# Nanobody changes against a Vibrio DUF1488 protein

The target is a DUF1488 domain-containing protein from Vibrio.

Target sequence: MNQSVLFSDMKTWDEQRQSIYFTAQQGGALIDCWINKAGLEALSQKPVLDGPQAIQRFEECRFDIEDLAQEQIEDEAYNEAGEIEVIISLA

Starting nanobody, numbered sequentially along the chain: QVQLVESGGGLVQAGGSLRLSCAASGITISTFSMAWYRQDPGKQRALVARIGIFGRTEYDDSVKGRFTISRDNAKNTVHLQMNSLKPEDTAVYYCNAQTSSGDLDYWGQGTQVTVSS

Folding the sequences together gives this model.
């Protein structure tokens, strides 16, 4: 059975968590994904001052963000809440 | 100064193979999305293949299954393996390095690939 990971076009800035919420789907299951401000800043090499900038940084870097999220989903690297938190680690 | 230097282009018969190389200096490619573009006379450059910072690849439909992009971050190089070449693949090929956001991008000088029938 093919269990490829698909990502929705939806993304939402959460002001309290300072993170972008987005979703993936694998085998009919919805997966909650997050990337925080620090990750967006590290990947884009630009500051994230507010929600609109966060959304812009996400869209600019979506290719790499989804790549990491998919890798974590395939590795079943869920947190205690059953979510994927995308962590950007650049040298 | 940032330089991307392409090599490996040339004249090849249809059905043949070429391996393009791009050597980077002045940047460490590990934090860049790397790509090969082609340019036909009088046209804008078109994406041929891209390899992201974390290894995800993307190919133009016309080259899927025939071309393979790869990166060697330790050697600061990117390659394009071009197999089953067709006359339609004739173009100038450019190496490109972009930040994930696309705000910084650097280009090589280009290398000519000519595929004869």
């Amino acid at each position: 059975m093919n269990q490829s990971v698909l990502f929705s076009d939806m993304k939402t800035w959460d002001e309290q968590r300072q993170s972008i919420y987005f979703t993936a789907q694998q085998g009919g299951a919805l997966i909650d994904c997050w990337i925080n401000k620090a990750g967006l800043e590290a990947l884009s090499q630009k500051p994230v001052l507010d929600g609109p900038q966060a959304i812009q940084r996400f869209e600019e870097c979506r290719f790499d963000i989804e790549d990491l999220a998919q890798e974590q989903i395939e590795d079943e690297a869920y947190n205690e809440a059953g979510e994927i938190e995308v962590i950007i680690s650049l040298a | 100064q940032v330089q991307l230097v392409e090599s490996g282009g040339g004249l090849v018969q249809a059905g043949g193979s070429l391996r393009l190389s791009c050597a980077a200096s002045g940047i460490t490619i590990s934090t860049f999305s790397m790509a090969w573009y082609r340019q036909d006379p009088g046209k804008q450059r078109a994406l041929v293949a891209r390899i992201g910072i974390f290894g995800r690849t993307e190919y133009d439909d016309s080259v899927k299954g025939r071309f393979t992009i790869s990166r060697d971050n330790a050697k600061n190089t990117v390659h394009l393996q071009m197999n089953s070449l067709k006359p339609e693949d004739t173009a100038v090929y450019y190496c490109n390095a972009q930040t994930s956001s696309g705000d910084l991008d650097y280009w090589g000088q280009g290398t000519q690939v000519t595929v004869s029938s």

Nothing here was measured: the structures are predictions, and every statement about binding is inferred from them.

## Arg50Ile

Arg50, in the nanobody's CDR2, has no steady contact with the target. Replacing it with isoleucine is expected to enhance affinity, and this mutant becomes the working design. Ile50 makes no steady contact either, but the binder's Arg56 gains a hydrogen bond to the backbone of target Phe63. The benefit may be indirect, with a shorter, uncharged side chain letting the loop settle.

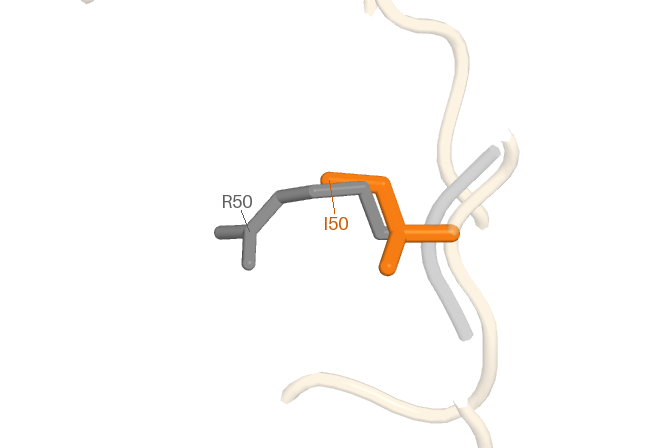
Arg50Ile, with the old side chain gray and the new one orange; target residues, blue in these close-ups, are too distant to appear here. Throughout, dashed lines are the polar contacts of just the one model drawn; the discussion ignores those that don't recur across predictions.

## Arg56Gln

The binder's Arg56 lies against target Phe63 and Asp67, forms a salt bridge with Glu66, and hydrogen-bonds to the Phe63 backbone and, through its own backbone, to Asp67. With glutamine here, the nanobody is far less likely to bind, by the model. No reliable complex emerges. Glutamine can donate hydrogen bonds, but probably lacks the reach and positive charge this acidic patch favors.

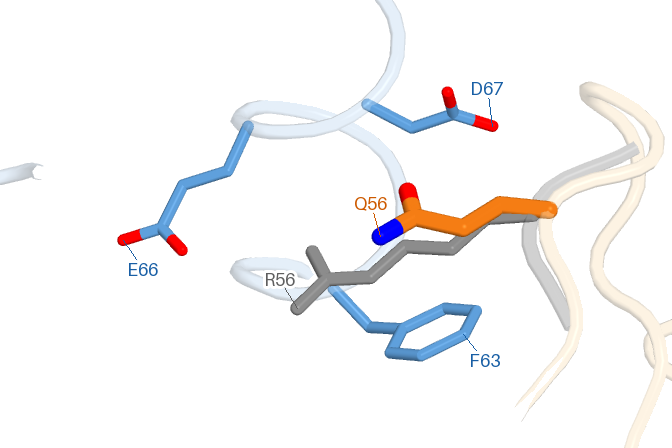
Arg56Gln, laid onto the working design's pose, with target Phe63, Glu66 and Asp67.

## Arg56His

Histidine takes the place of the same arginine, which spans target Phe63, Glu66 and Asp67. The change is predicted to be very damaging, and leaves the docking uncertain. Short and mostly neutral, histidine is presumably a poor partner for Glu66.

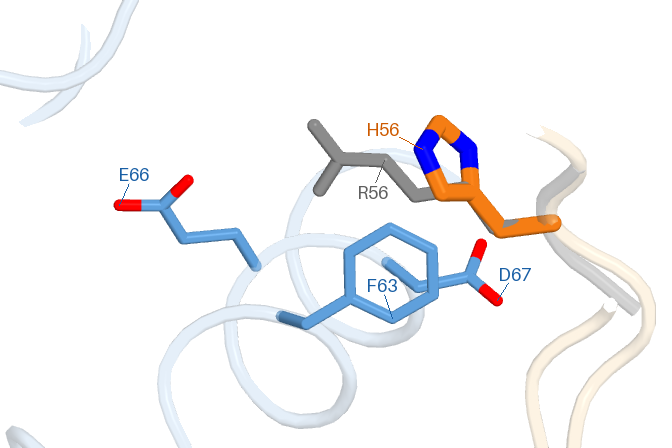
Arg56His, superimposed on the working design's pose, beside target Phe63, Glu66 and Asp67.

## Ile29Phe

Ile29 sits in CDR1 and makes no lasting target contact. Phenylalanine here is predicted to boost binding, and is carried forward. Phe29 also stays off the target, so the contacts do not explain the gain. The ring might support CDR1 by packing within the nanobody.

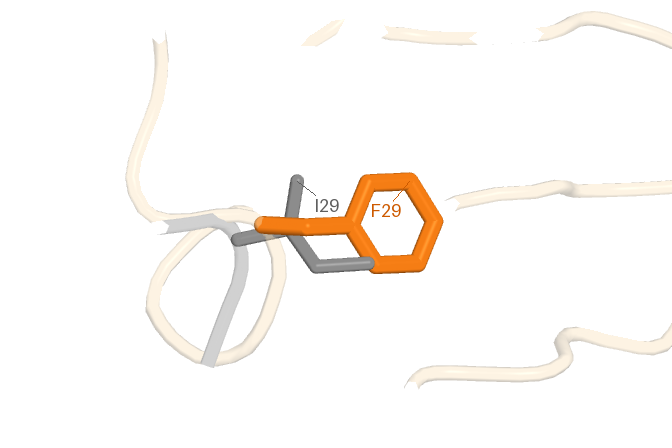
Ile29Phe, with no target residue near enough to draw.

## Thr31Leu and Gly52Leu

Thr31 in CDR1 has no stable target contact, while Gly52 in CDR2 grazes target Phe63 and Asp64. Making both leucine is expected to reduce affinity sharply. The model cannot place this mutant with confidence. Crowding at position 52 is plausible, though the two effects cannot be separated.

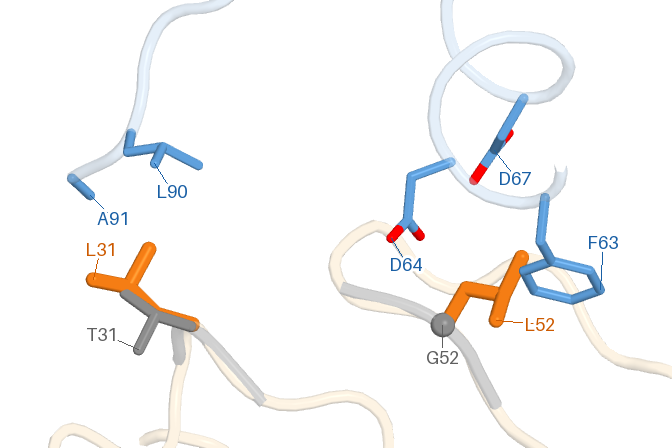
Thr31Leu and Gly52Leu, laid onto the working design's pose, with target Phe63, Asp64, Asp67, Leu90 and Ala91.

## Phe54Ile and Ser100Asn

Phe54 in CDR2 nestles among target Leu43, Asp64, Leu68 and Leu90. Ser100 in CDR3 touches target Leu43 and Cys61 and hydrogen-bonds to Asp64. Together, the changes are predicted to diminish binding greatly, and no dependable pose remains. Isoleucine may cover the leucines less fully than an aromatic ring, or asparagine may be too large for the serine's niche.

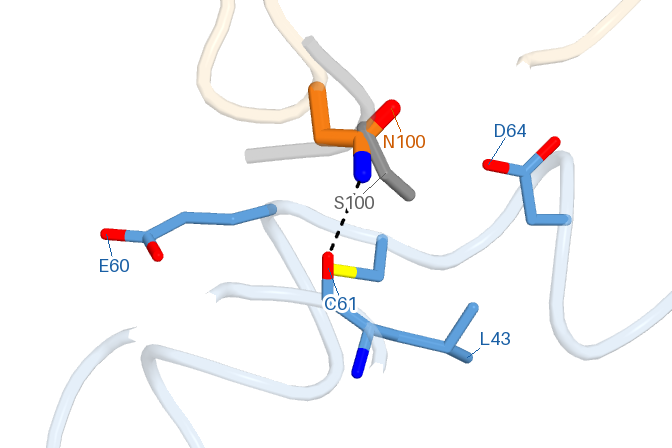
Ser100Asn, with target Leu43, Glu60, Cys61 and Asp64.

## Ser33Thr and Ser101Gly

Ser33 in CDR1 only brushes target Asp64, and Ser101 in CDR3 rests against target Ser44 and Glu60. By the model, the double mutant is much less likely to bind. Thr33 still brushes Asp64, while Gly101 trades the serine's packing for a backbone hydrogen bond to target Lys46. Lost packing and a looser CDR3 could explain the result, but threonine's extra methyl may also contribute.

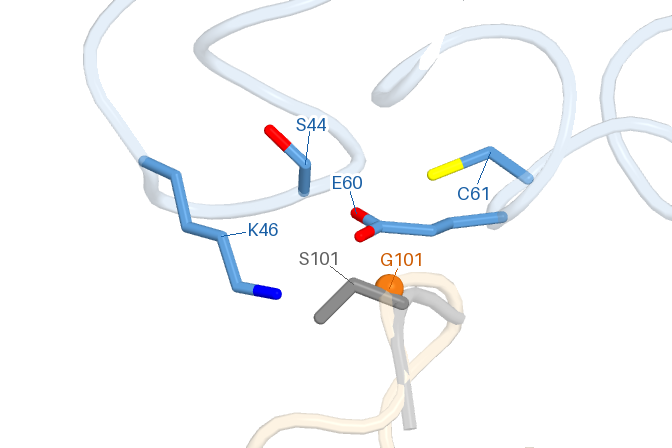
Ser101Gly, with target Ser44, Lys46, Glu60 and Cys61.

## Ile53Arg

Ile53 in CDR2 leans on target Asp64 and hydrogen-bonds to it through the backbone. Arginine is expected to reduce affinity. Arg53 still touches Asp64 but forms no salt bridge, the backbone hydrogen bond disappears, and the binder's Phe54 loses contact with target Leu90. The long side chain seems to disturb the loop without putting its charge to use.

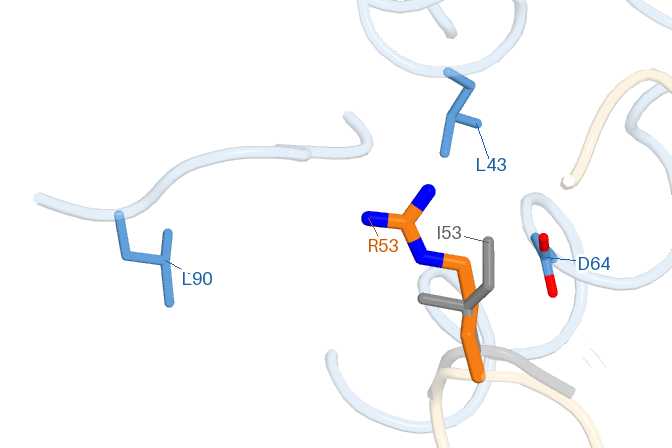
Ile53Arg, with target Leu43, Asp64 and Leu90.

## Ile53Arg and Glu58Lys

This mutant pairs the same replacement of Ile53, beside target Asp64, with lysine at CDR2's Glu58, which lies against target Phe63. The combination is predicted to be severely damaging, and yields no trustworthy complex. It fares worse than Ile53Arg alone, so Lys58 appears to add harm in this setting. Extra positive charge does not automatically suit an acidic target.

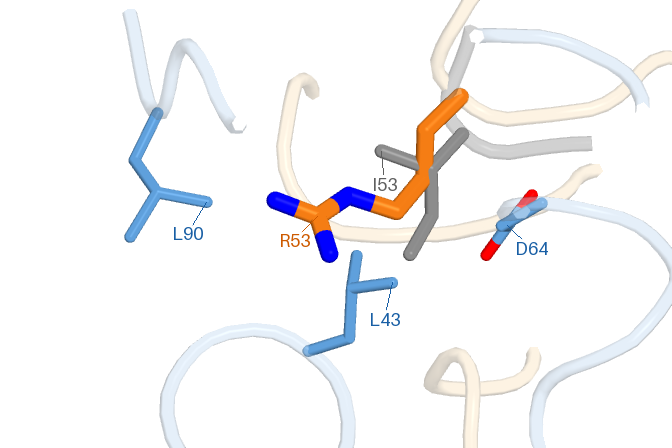
Ile53Arg in the double mutant, with target Leu43, Asp64 and Leu90.

## Ser33Tyr

The binder's Ser33, in faint contact with target Asp64, becomes tyrosine. A steep drop in affinity is expected. The model finds no convincing arrangement, perhaps because the ring cannot fit in the space beside Asp64.

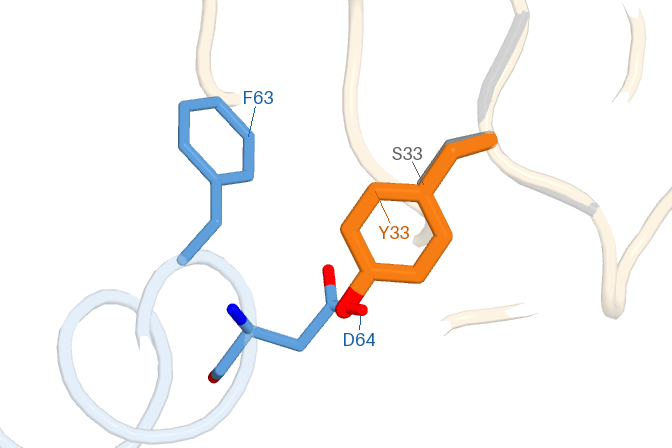
Ser33Tyr, placed on the working design's pose, with target Phe63 and Asp64.

## Gly55Asp

Gly55 in CDR2 just reaches target Asp67. Aspartate here is predicted to diminish binding substantially, with no well-defined pose. It would bring a negative charge close to another, and the turn may also need backbone angles that glycine adopts most easily.

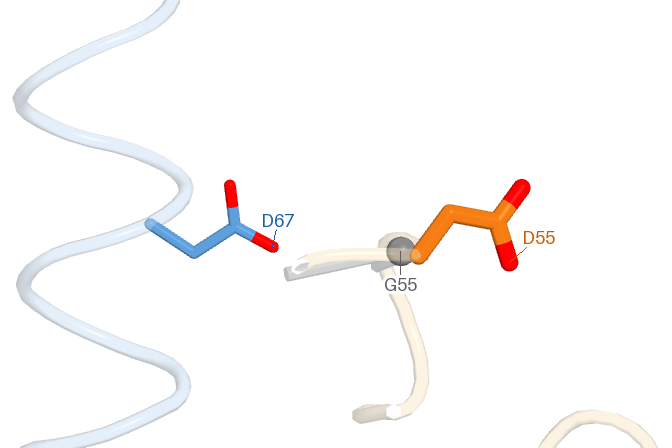
Gly55Asp, laid onto the working design's pose, next to target Asp67.

## Arg56Asn and Ser100Phe

The binder's Arg56 engages target Phe63, Glu66 and Asp67, while its Ser100 meets Leu43, Cys61 and Asp64. Changing both makes the nanobody far less likely to bind, by the model, and its placement becomes unreliable. Asparagine cannot make the salt bridge, and phenylalanine replaces a hydrogen-bonding hydroxyl with a bulky ring. Either could be enough.

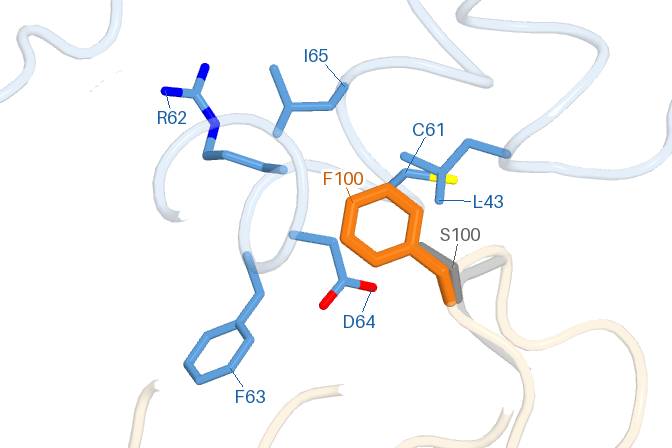
Ser100Phe, laid onto the working design's pose, with target Leu43 and the stretch from Cys61 to Ile65.

## Thr31Arg and Gln98Lys

Neither Thr31 in CDR1 nor Gln98 in CDR3 touches the target consistently. The pair of changes is predicted to be advantageous, and both join the working design. Arg31 now reaches target Leu90, while Lys98 makes no steady contact. The binder's Ile53 loses its backbone hydrogen bond to target Asp64, so that bond appears dispensable. The new packing may help, as may added positive charge facing an acidic protein, but neither change can be credited alone.

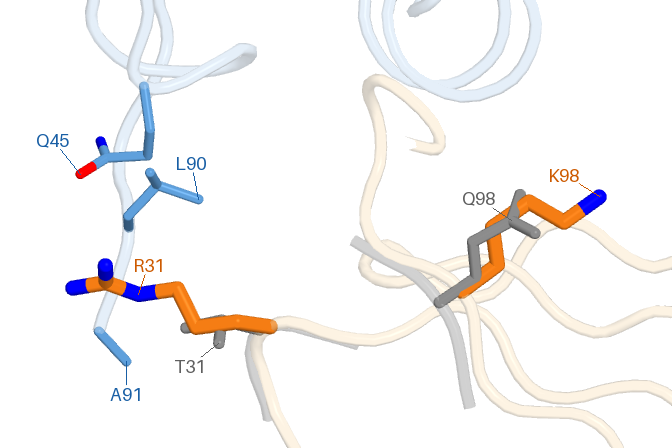
Thr31Arg and Gln98Lys, with target Gln45, Leu90 and Ala91.

## Gly52Pro and Gly55His

The binder's Gly52 skims target Phe63 and Asp64, and the backbone of its Gly55 now hydrogen-bonds to target Asp67. Replacing both glycines is expected to reduce affinity drastically. No credible complex is found. Proline restricts the backbone and histidine adds bulk, so either might distort CDR2.

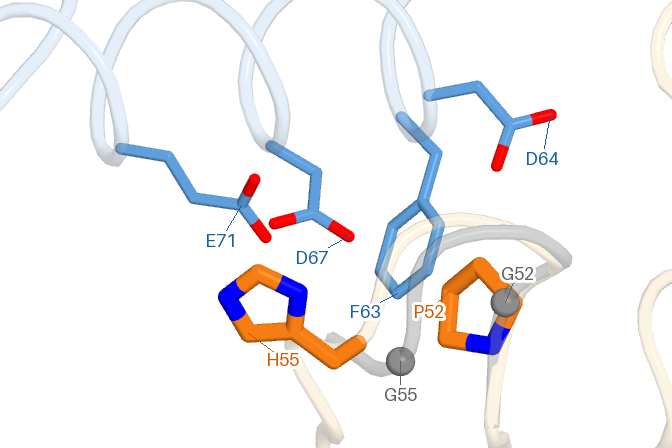
Gly52Pro and Gly55His, overlaid on the working design's pose, with target Phe63, Asp64, Asp67 and Glu71.

## Arg31Ile

The binder's Arg31 rests on target Leu90. Isoleucine in its place is predicted to be highly damaging. Ile31 touches both Leu90 and target Gln45, yet the binder's Arg56 loses its salt bridge to Glu66 and its hydrogen bonds with Phe63 and Asp67. The branched side chain may shift how the nanobody sits, and the lost charge may matter too. Added local packing seems a poor trade for those polar contacts.

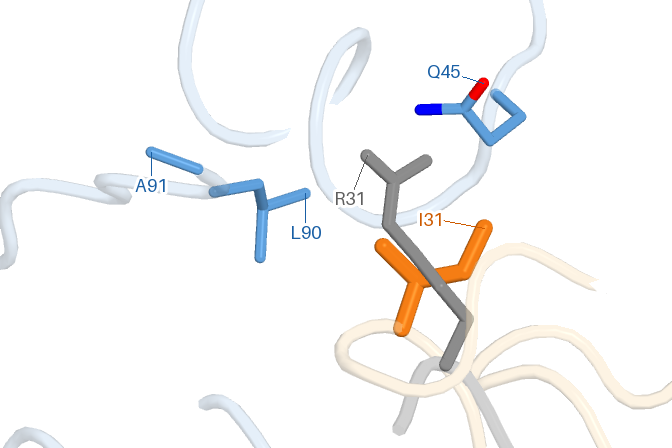
Arg31Ile, with target Gln45, Leu90 and Ala91.

## Gly52Asp

Here the binder's Gly52, at the edge of target Phe63 and Asp64, changes on its own. The mutant is much less likely to bind, by the model, and has no settled pose. Aspartate may be repelled by Asp64, but the similar results for mutants carrying leucine or proline suggest a more general need for glycine's small size or flexibility.

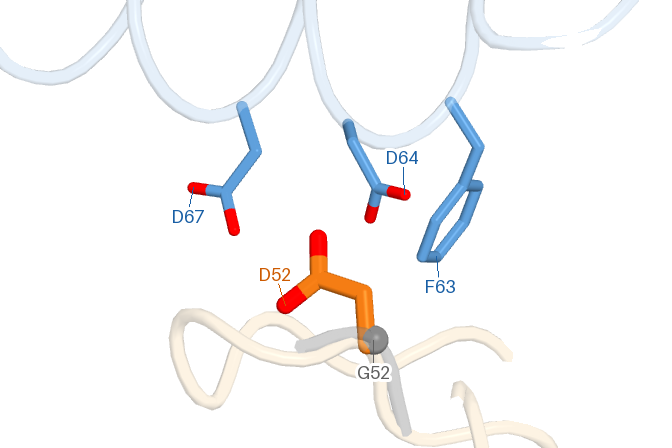
Gly52Asp, laid onto the working design's pose, with target Phe63, Asp64 and Asp67.

## Ser101Asp

The binder's Ser101 sits against target Ser44 and Glu60. Aspartate is predicted to diminish binding, so serine stays. Asp101 keeps that packing and gains a salt bridge with target Lys46, but also brings its charge close to Glu60. The repulsion probably outweighs the new attraction.

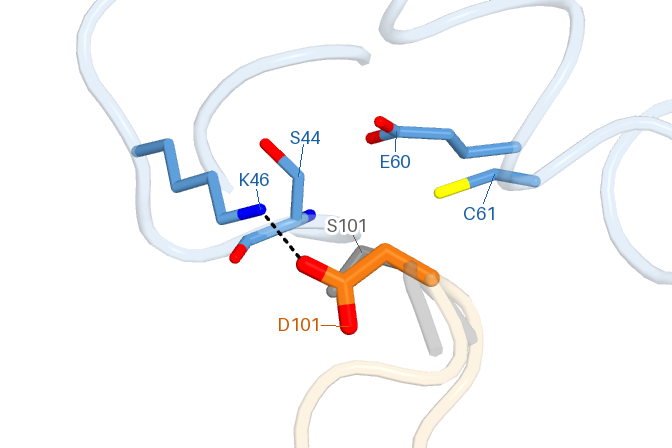
Ser101Asp, with target Ser44, Lys46, Glu60 and Cys61.

## The resulting design

The best design carries Ile29Phe, Thr31Arg, Arg50Ile and Gln98Lys. It is far more likely to bind than the starting nanobody, by the model, though confidence in its interface is only moderate. In this complex, the binder's Ile50 also rests against target Phe63.

Final sequence: QVQLVESGGGLVQAGGSLRLSCAASGITFSRFSMAWYRQDPGKQRALVAIIGIFGRTEYDDSVKGRFTISRDNAKNTVHLQMNSLKPEDTAVYYCNAKTSSGDLDYWGQGTQVTVSS

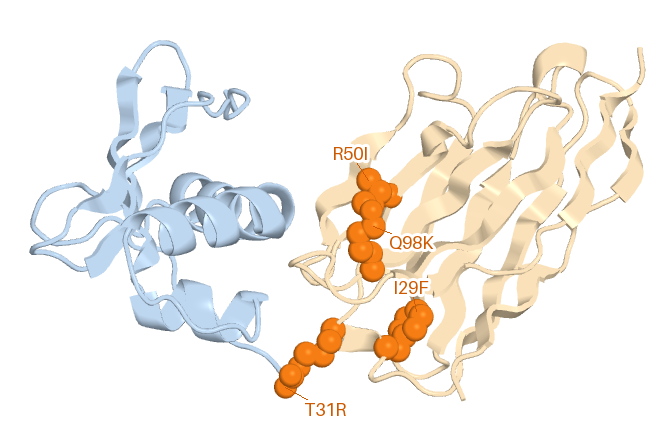
The final complex, with the target pale blue, the nanobody pale orange and the side chains that differ from the start as orange spheres.

## What this target wants from a binder

The predictions favor a CDR2 fitted to the target helix bearing Phe63, Asp64, Glu66 and Asp67. Binder Arg56 has the clearest support, with a long, positive side chain that reaches Glu66 while lying against Phe63. Aromatic Phe54 covers target Leu43, Leu68 and Leu90, although it was only changed alongside another residue. Around these, the model prefers glycine at 52 and 55, isoleucine over arginine at 53, and an uncharged Ile50, with Glu58 retained beside target Phe63.

In CDR3, small hydroxyl side chains appear to suit binder position 100, next to target Asp64, and position 101, between Ser44 and Glu60. The latter is better supported, since only 101 was changed alone. The binder's Asp103 adds contact with target Lys46. In CDR1, the predictions favor Phe29, a small Ser33, and arginine over isoleucine at 31, beside target Leu90.

The changes to avoid are bulk at the binder's small interface residues, acidic side chains near target Glu60, Asp64 or Asp67, and anything that disrupts Arg56. Positive charge is favored only in particular places, and a new contact is not enough if it brings repulsion or unsettles the rest of the interface.